Biochemist: A tyrosine sits on a helix near the end of our target, peptide deformylase, alongside a proline-rich loop. A 71-residue minibinder is modelled against both.

The target sequence: MQPKSTTHDCKIAQLGHPILKTRAQEVESILSPDCQTLIKEMMATVEQAGGVGIAAPQIYQSLRIFIMCSKPNARYPNAPLMAPTAIINPEITGFSAELEKDWEGCLSVPSMRGFVPRHREITVRYTDQLGTLKTAVYEGFIARIFQHELDHLNGLTFVDRLDSNQDLVSESYWYQHYATKL

The starting binder: SRREEELKEEAARLFREFARLLQEKLRKGEISDEEFEEYEELAKQIVAYQEKGDYESAIRLTREVIERLRR

Backbone model:
Amino acid sequence: MQPKSTTHDCKIAQLGHPILKTRAQEVESILSPDCQTLIKEMMATVEQAGGVGIAAPQIYQSLRIFIMCSKPNARYPNAPLMAPTAIINPEITGFSAELEKDWEGCLSVPSMRGFVPRHREITVRYTDQLGTLKTAVYEGFIARIFQHELDHLNGLTFVDRLDSNQDLVSESYWYQHYATKL
Amino acid sequence: SRREEELKEEAARLFREFARLLQEKLRKGEISDEEFEEYEELAKQIVAYQEKGDYESAIRLTREVIERLRR
Repeated sequence: MQPKSTTHDCKIAQLGHPILKTRAQEVESILSPDCQTLIKEMMATVEQAGGVGIAAPQIYQSLRIFIMCSKPNARYPNAPLMAPTAIINPEITGFSAELEKDWEGCLSVPSMRGFVPRHREITVRYTDQLGTLKTAVYEGFIARIFQHELDHLNGLTFVDRLDSNQDLVSESYWYQHYATKL
Repeated sequence: SRREEELKEEAARLFREFARLLQEKLRKGEISDEEFEEYEELAKQIVAYQEKGDYESAIRLTREVIERLRR
């Protein structure tokens, strides 16, 4: 079998890469062809990977853009269904006092899962794909995705949010001990 | 409508049962990683029906997949 080198196989930045440790730049021209092409690329990438979100730094673009696309899947069967949504220049403007721990995985932290505390409810402001300013209140799994992806824009991954390194497990261990206890 | 909401809830309930069974089989070593990937593709098809609002097709396919897993 010949090895196949494709840009798709190498498109996701892995933990350790400097771009994942850098604060991403604000987007100034949202409606530009370059920005719209990037959004399309990000949506295609997360859909192909079967993920619930992706941030631009994960595909080597240091811009404040991420996609949320929560939907049920074998890993998160309770995930709420939502249309894929581009989130540009996001800001969390309010946090619940309540934290909730749950398991997270990341395309940039392969083969691992972490038990991560996140605020149960957040108030956010962002610009959408059409250049319109939005305000929203998100809770639960959607709030978790937003916080996870915003961290990427601030040079953080879920590993930075763990209470203890004991909350980091291999994915095979997670399947054997945590995924099936539902 | 109320009937549509009931079908949506049933589709969601069955999908959760499917995911639980699939993960349990993987944990017990009763399916291979390759078989798990095949079931993940079926999961995507089921969810695509849910995204379209075709909950009857989602329910039918989910029940078929659950039956396969139980054998």

Structural biologist: Every structure and outcome here is computed, so effects on binding are plausible estimates rather than measurements.

Biochemist: What does binder glutamate 51 to aspartate do? On the second helix, it forms a salt bridge with target Lys71 and touches Leu81.

Structural biologist: It gives a predicted loss, with no reliable pose. Aspartate keeps the charge but may be too short to reach the lysine.

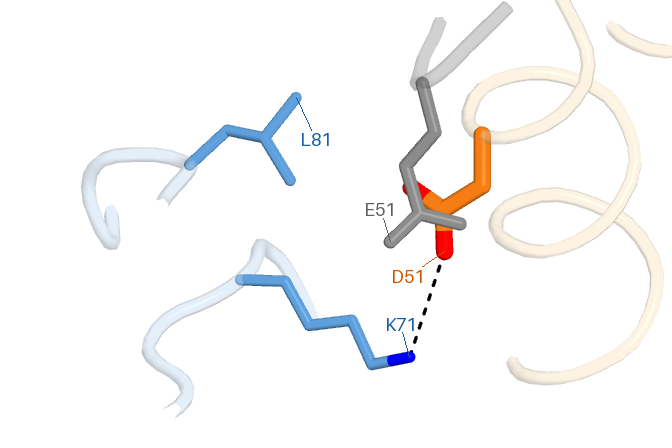
Glutamate 51 to aspartate near target Lys71 and Leu81, with the old side chain gray, the new one orange and target residues blue. The close-ups each come from a single predicted structure, whose polar contacts are dashed; some don't hold up in repeat predictions, and the text doesn't count them.

Biochemist: Next is glutamine 23 to tryptophan, on the first helix. Gln23 hydrogen-bonds to the target's Ala74 backbone and touches Tyr175 and Ala179.

Structural biologist: The prediction hardly moves. Tryptophan keeps those interactions and adds target Arg75, Trp174 and Thr180, but binder Phe36 leaves Tyr175, perhaps offsetting the extra packing.

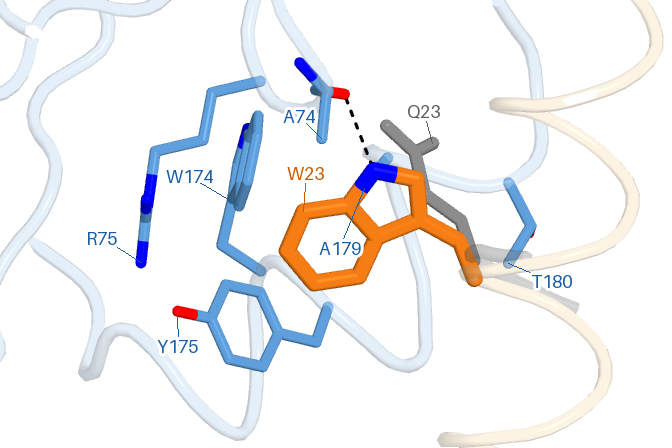
Glutamine 23 to tryptophan, with target Ala74, Trp174 and Tyr175.

Biochemist: And phenylalanine 15 to isoleucine? That first-helix ring lies against target Pro72, Asn73 and Pro77.

Structural biologist: A large predicted loss, and the binder's placement becomes uncertain. Prolines pack well against flat aromatic faces, which branched isoleucine lacks.

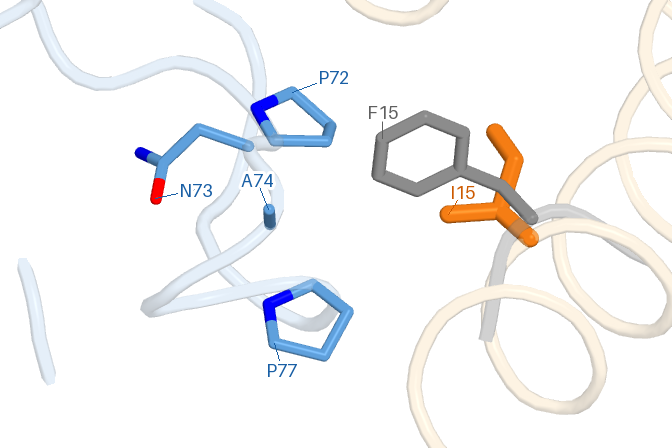
Phenylalanine 15 to isoleucine, overlaid on the earlier pose with target Pro72, Asn73 and Pro77.

Biochemist: What about phenylalanine 15 to glutamine, against the same loop?

Structural biologist: The predicted loss is again large, with no trustworthy pose. A flexible polar chain probably covers the prolines poorly.

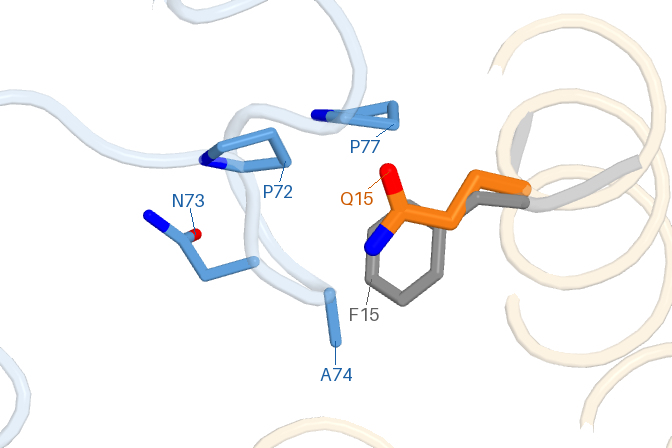
Phenylalanine 15 to glutamine, overlaid on the earlier pose with target Pro72, Asn73 and Pro77.

Biochemist: Suppose we take glutamate 51 to arginine, replacing the partner of target Lys71.

Structural biologist: That brings a predicted loss and an unsettled pose, plausibly because two positive charges now face each other.

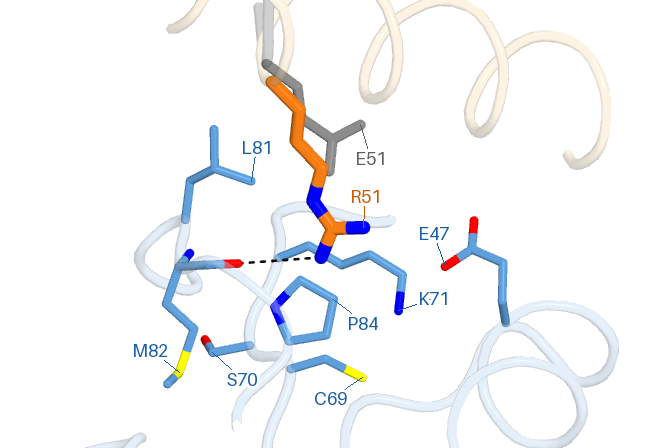
Glutamine-sized or larger groups aside, this view shows glutamate 51 to arginine with target Lys71 and Leu81.

Biochemist: How does leucine 26 to glycine fare? Leu26 rests on target Tyr175 from the first helix.

Structural biologist: It is a predicted loss, without a dependable pose. Glycine removes the hydrophobic contact and may also loosen the helix.

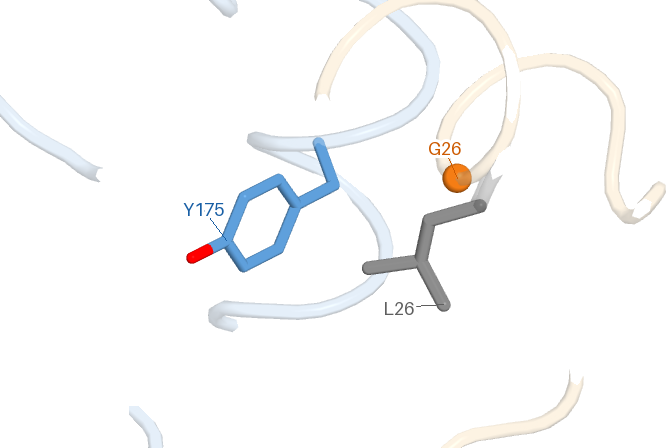
Leucine 26 to glycine, with target Tyr175.

Biochemist: Now glutamine 23 to methionine with glutamate 51 to aspartate. The originals bond to the target's Ala74 backbone and Lys71, respectively.

Structural biologist: This mutant is predicted to be about level with the running best, still the starting design. Met23 touches target Ala74 and Tyr175, while Asp51 keeps Leu81 but has no salt bridge. Binder Ala19 gains Ala74, and Phe36 loses Tyr175. Since aspartate alone is a predicted loss, methionine's hydrophobic packing seems to compensate.

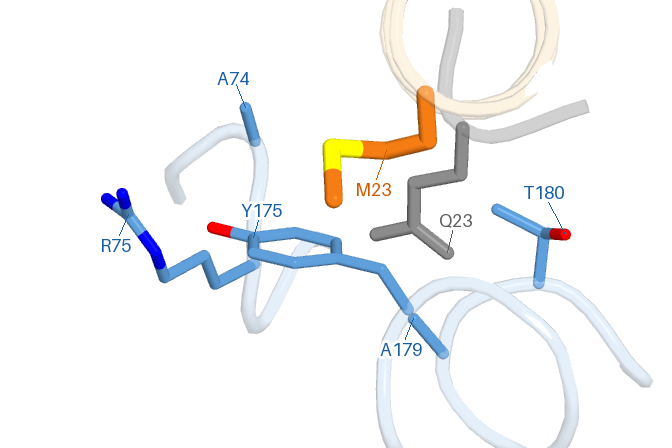
Glutamine 23 to methionine, with target Ala74 and Tyr175.

Biochemist: What comes of phenylalanine 15 to tryptophan, at target Pro72, Asn73 and Pro77?

Structural biologist: A predicted gain, making this the running best. Trp15 keeps that packing and hydrogen-bonds to the Pro77 backbone. Binder Phe36 picks up target Ala74 and Arg75, though Gln23 loses its hydrogen bond. The indole likely suits this loop by offering both an aromatic face and an NH donor.

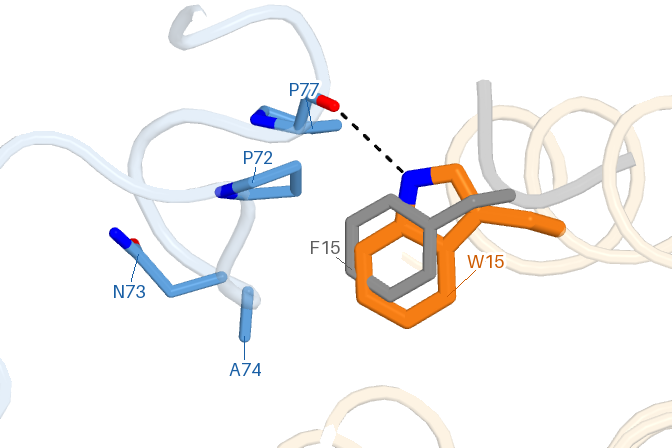
Phenylalanine 15 to tryptophan, with target Pro72, Asn73 and Pro77.

Biochemist: On that background, consider arginine 27 to lysine with phenylalanine 36 to leucine. Arg27, on the first helix, touches target Tyr175 and Gln176; Phe36, on the second, touches Ala74 and Arg75.

Structural biologist: Together they cause a large predicted loss and leave the pose in doubt. Leucine may cover the loop less well than a ring, but this mutant cannot separate the two mutations.

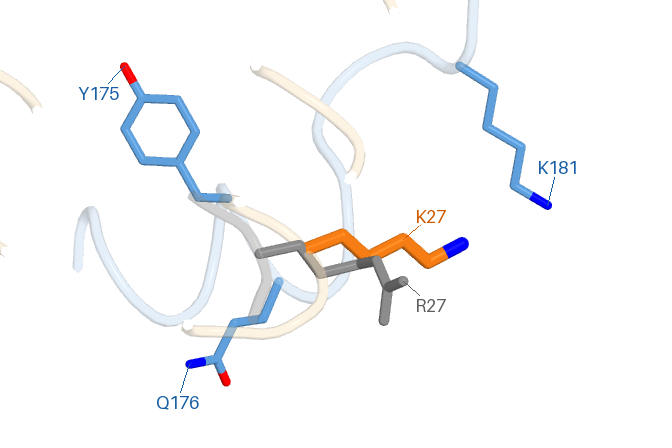
Arginine 27 to lysine, with target Tyr175 and Gln176.

Biochemist: Then leucine 26 to arginine with lysine 44 to tryptophan? Leu26 meets target Tyr175, and second-helix Lys44 only grazes Glu47 and Gln48.

Structural biologist: No credible pose emerges from this large predicted loss. Sorry as the pair fares, either mutation could be responsible: arginine puts charge at a hydrophobic contact, and tryptophan adds bulk at a polar edge.

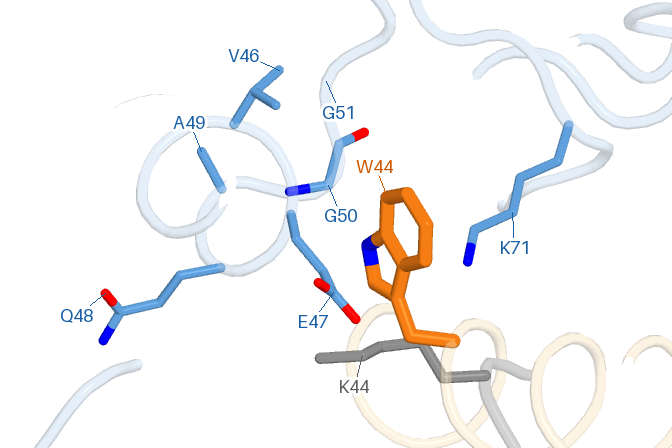
Lysine 44 to tryptophan, with target Glu47 and Gln48.

Biochemist: What about arginine 16 to lysine? In the running best, this first-helix residue has no consistent contact with the target.

Structural biologist: The prediction is essentially unchanged, so Arg16 stays. Lysine makes no lasting contact either, although binder Ala43 now touches target Ala74. A conservative swap at the margin presumably matters little.

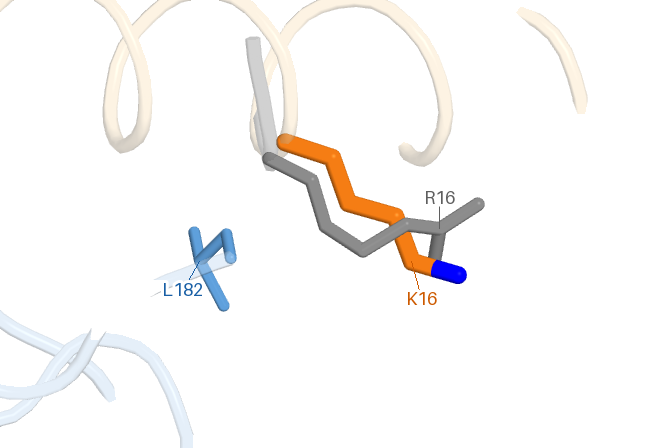
Arginine 16 to lysine, with target Leu182.

Biochemist: And valine 47 to threonine? Binder Val47 sits against target Pro72 from the second helix.

Structural biologist: A predicted loss follows, with the docking uncertain. The shape is similar, but a hydroxyl replaces a methyl, probably a poor match for the nonpolar proline ring.

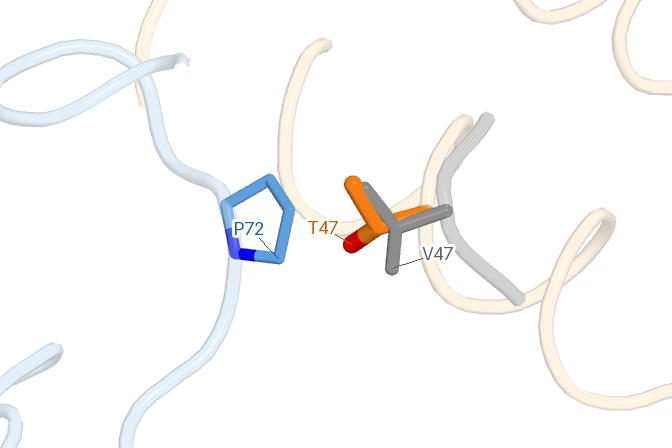
Valine 47 to threonine, with target Pro72.

Biochemist: Next, glutamine 23 to phenylalanine. By now Gln23 just brushes target Ala179.

Structural biologist: That yields a predicted gain and becomes the running best. Phe23 nestles among target Pro77, Trp174, Tyr175, Ala179 and Leu182, and binder Ala43 gains Ala74. The ring appears to fill a hydrophobic space between loop and helix. Size alone may not suffice, since tryptophan is neutral here, albeit in the starting background.

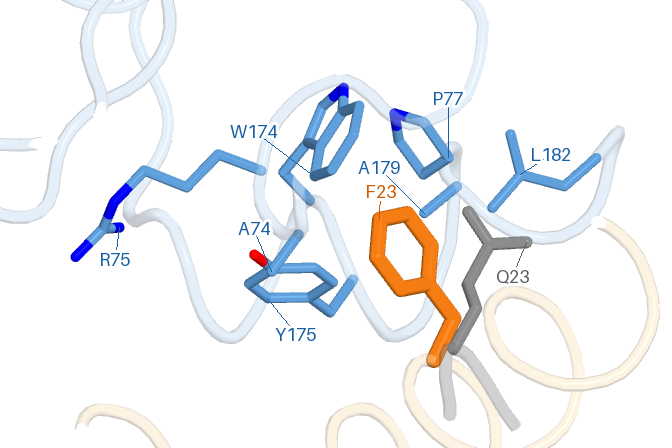
Glutamine 23 to phenylalanine, with target Pro77, Trp174, Tyr175, Ala179 and Leu182.

Biochemist: How about alanine 43 to leucine with glutamate 51 to glutamine? Second-helix Ala43 touches target Ala74, and Glu51 pairs with Lys71.

Structural biologist: The predicted loss is large, and the binder shifts. Leu43 meets target Pro72, while Gln51 touches Lys181 and hydrogen-bonds to the backbones of Thr180 and Leu182. Binder Trp15 and Phe23 both lose target Pro77. Crowding at 43, the missing charge at 51, or both could explain the move.

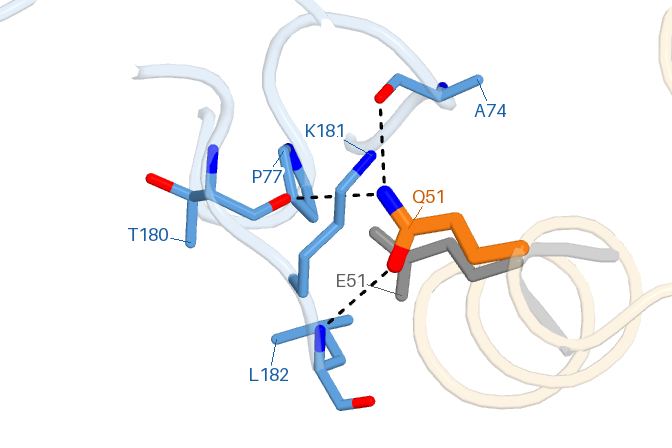
Glutamate 51 to glutamine, with the old binder overlaid on the new pose near target Thr180, Lys181 and Leu182.

Biochemist: Take arginine 27 to lysine with tyrosine 39 to leucine. Arg27 touches target Tyr175 and Gln176; Tyr39, on the second helix, has no regular target contact.

Structural biologist: The pair delivers a predicted gain, and both mutations enter the running best. Lys27 keeps only Gln176, and Leu39 makes no stable contact, so the contacts don't explain it, and neither mutation can take the credit alone.

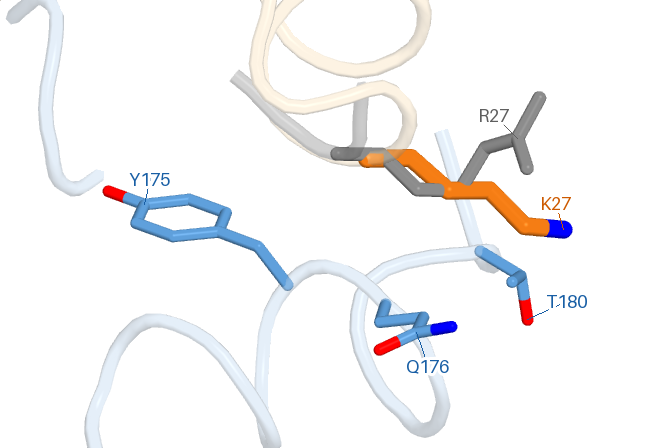
Arginine 27 to lysine, with target Tyr175, Gln176 and Thr180.

Biochemist: What does leucine 22 to isoleucine do? Leu22 touches target Ala74 from the first helix.

Structural biologist: It produces a predicted loss. Ile22 no longer holds that contact, and binder Phe23 loses target Trp174. Branching closer to the backbone may shorten its reach and disturb its neighbour.

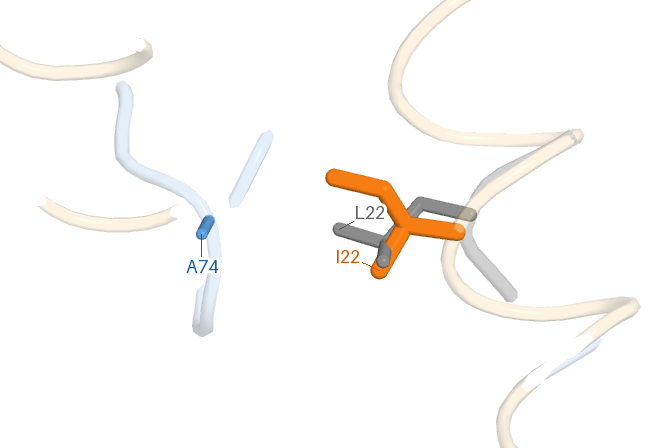
Leucine 22 to isoleucine, with target Ala74.

Biochemist: And phenylalanine 23 to arginine with phenylalanine 36 to leucine? Phe23 lies between target Pro77 and Tyr175, and Phe36 against Ala74 and Arg75.

Structural biologist: This is a large predicted loss, with no convincing pose. A charge probably suits the hydrophobic space at 23 badly. Leu36 appears in two heavily losing mutants, which is suspicious, but it never appears alone.

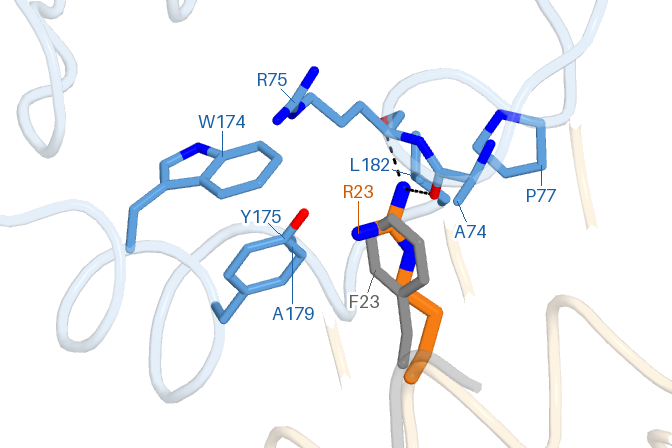
Phenylalanine 23 to arginine, with target Pro77, Trp174 and Tyr175.

Biochemist: Which design comes out best overall?

Structural biologist: The one carrying Trp15, Phe23, Lys27 and Leu39, a large predicted gain over the start, with a confidently modelled interface.

Its sequence: SRREEELKEEAARLWREFARLLFEKLKKGEISDEEFEELEELAKQIVAYQEKGDYESAIRLTREVIERLRR

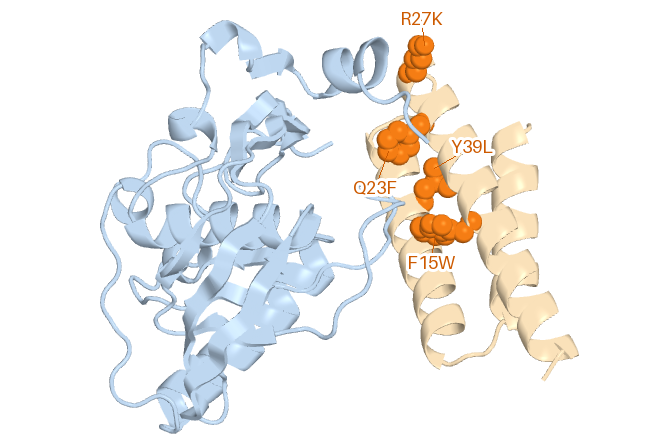
The final complex, with the target pale blue, the binder pale orange and side chains that differ from the start as orange spheres.

Biochemist: So what does this target want from a binder?

Structural biologist: The predictions favor aromatic rings at binder positions 15 and 23: tryptophan against the target's Pro72 and Pro77, and phenylalanine between that loop and the helix bearing Trp174 and Tyr175. Around them they favor nonpolar side chains, with Leu22 on target Ala74, Leu26 on Tyr175 and Val47 on Pro72. Binder Phe36 and small Ala43 seem worth keeping, and Lys27 with Leu39 is favored as a pair, though all those rest on double mutants.

Binder Glu51 and Glu40 form modelled salt bridges with target Lys71 and Arg75, although Glu40 is untested. The predictions argue against nonaromatic residues at 15, isoleucine at 22, glycine at 26, a hydroxyl at 47, a positive charge or uncompensated shortening at 51, and probably charge at 23.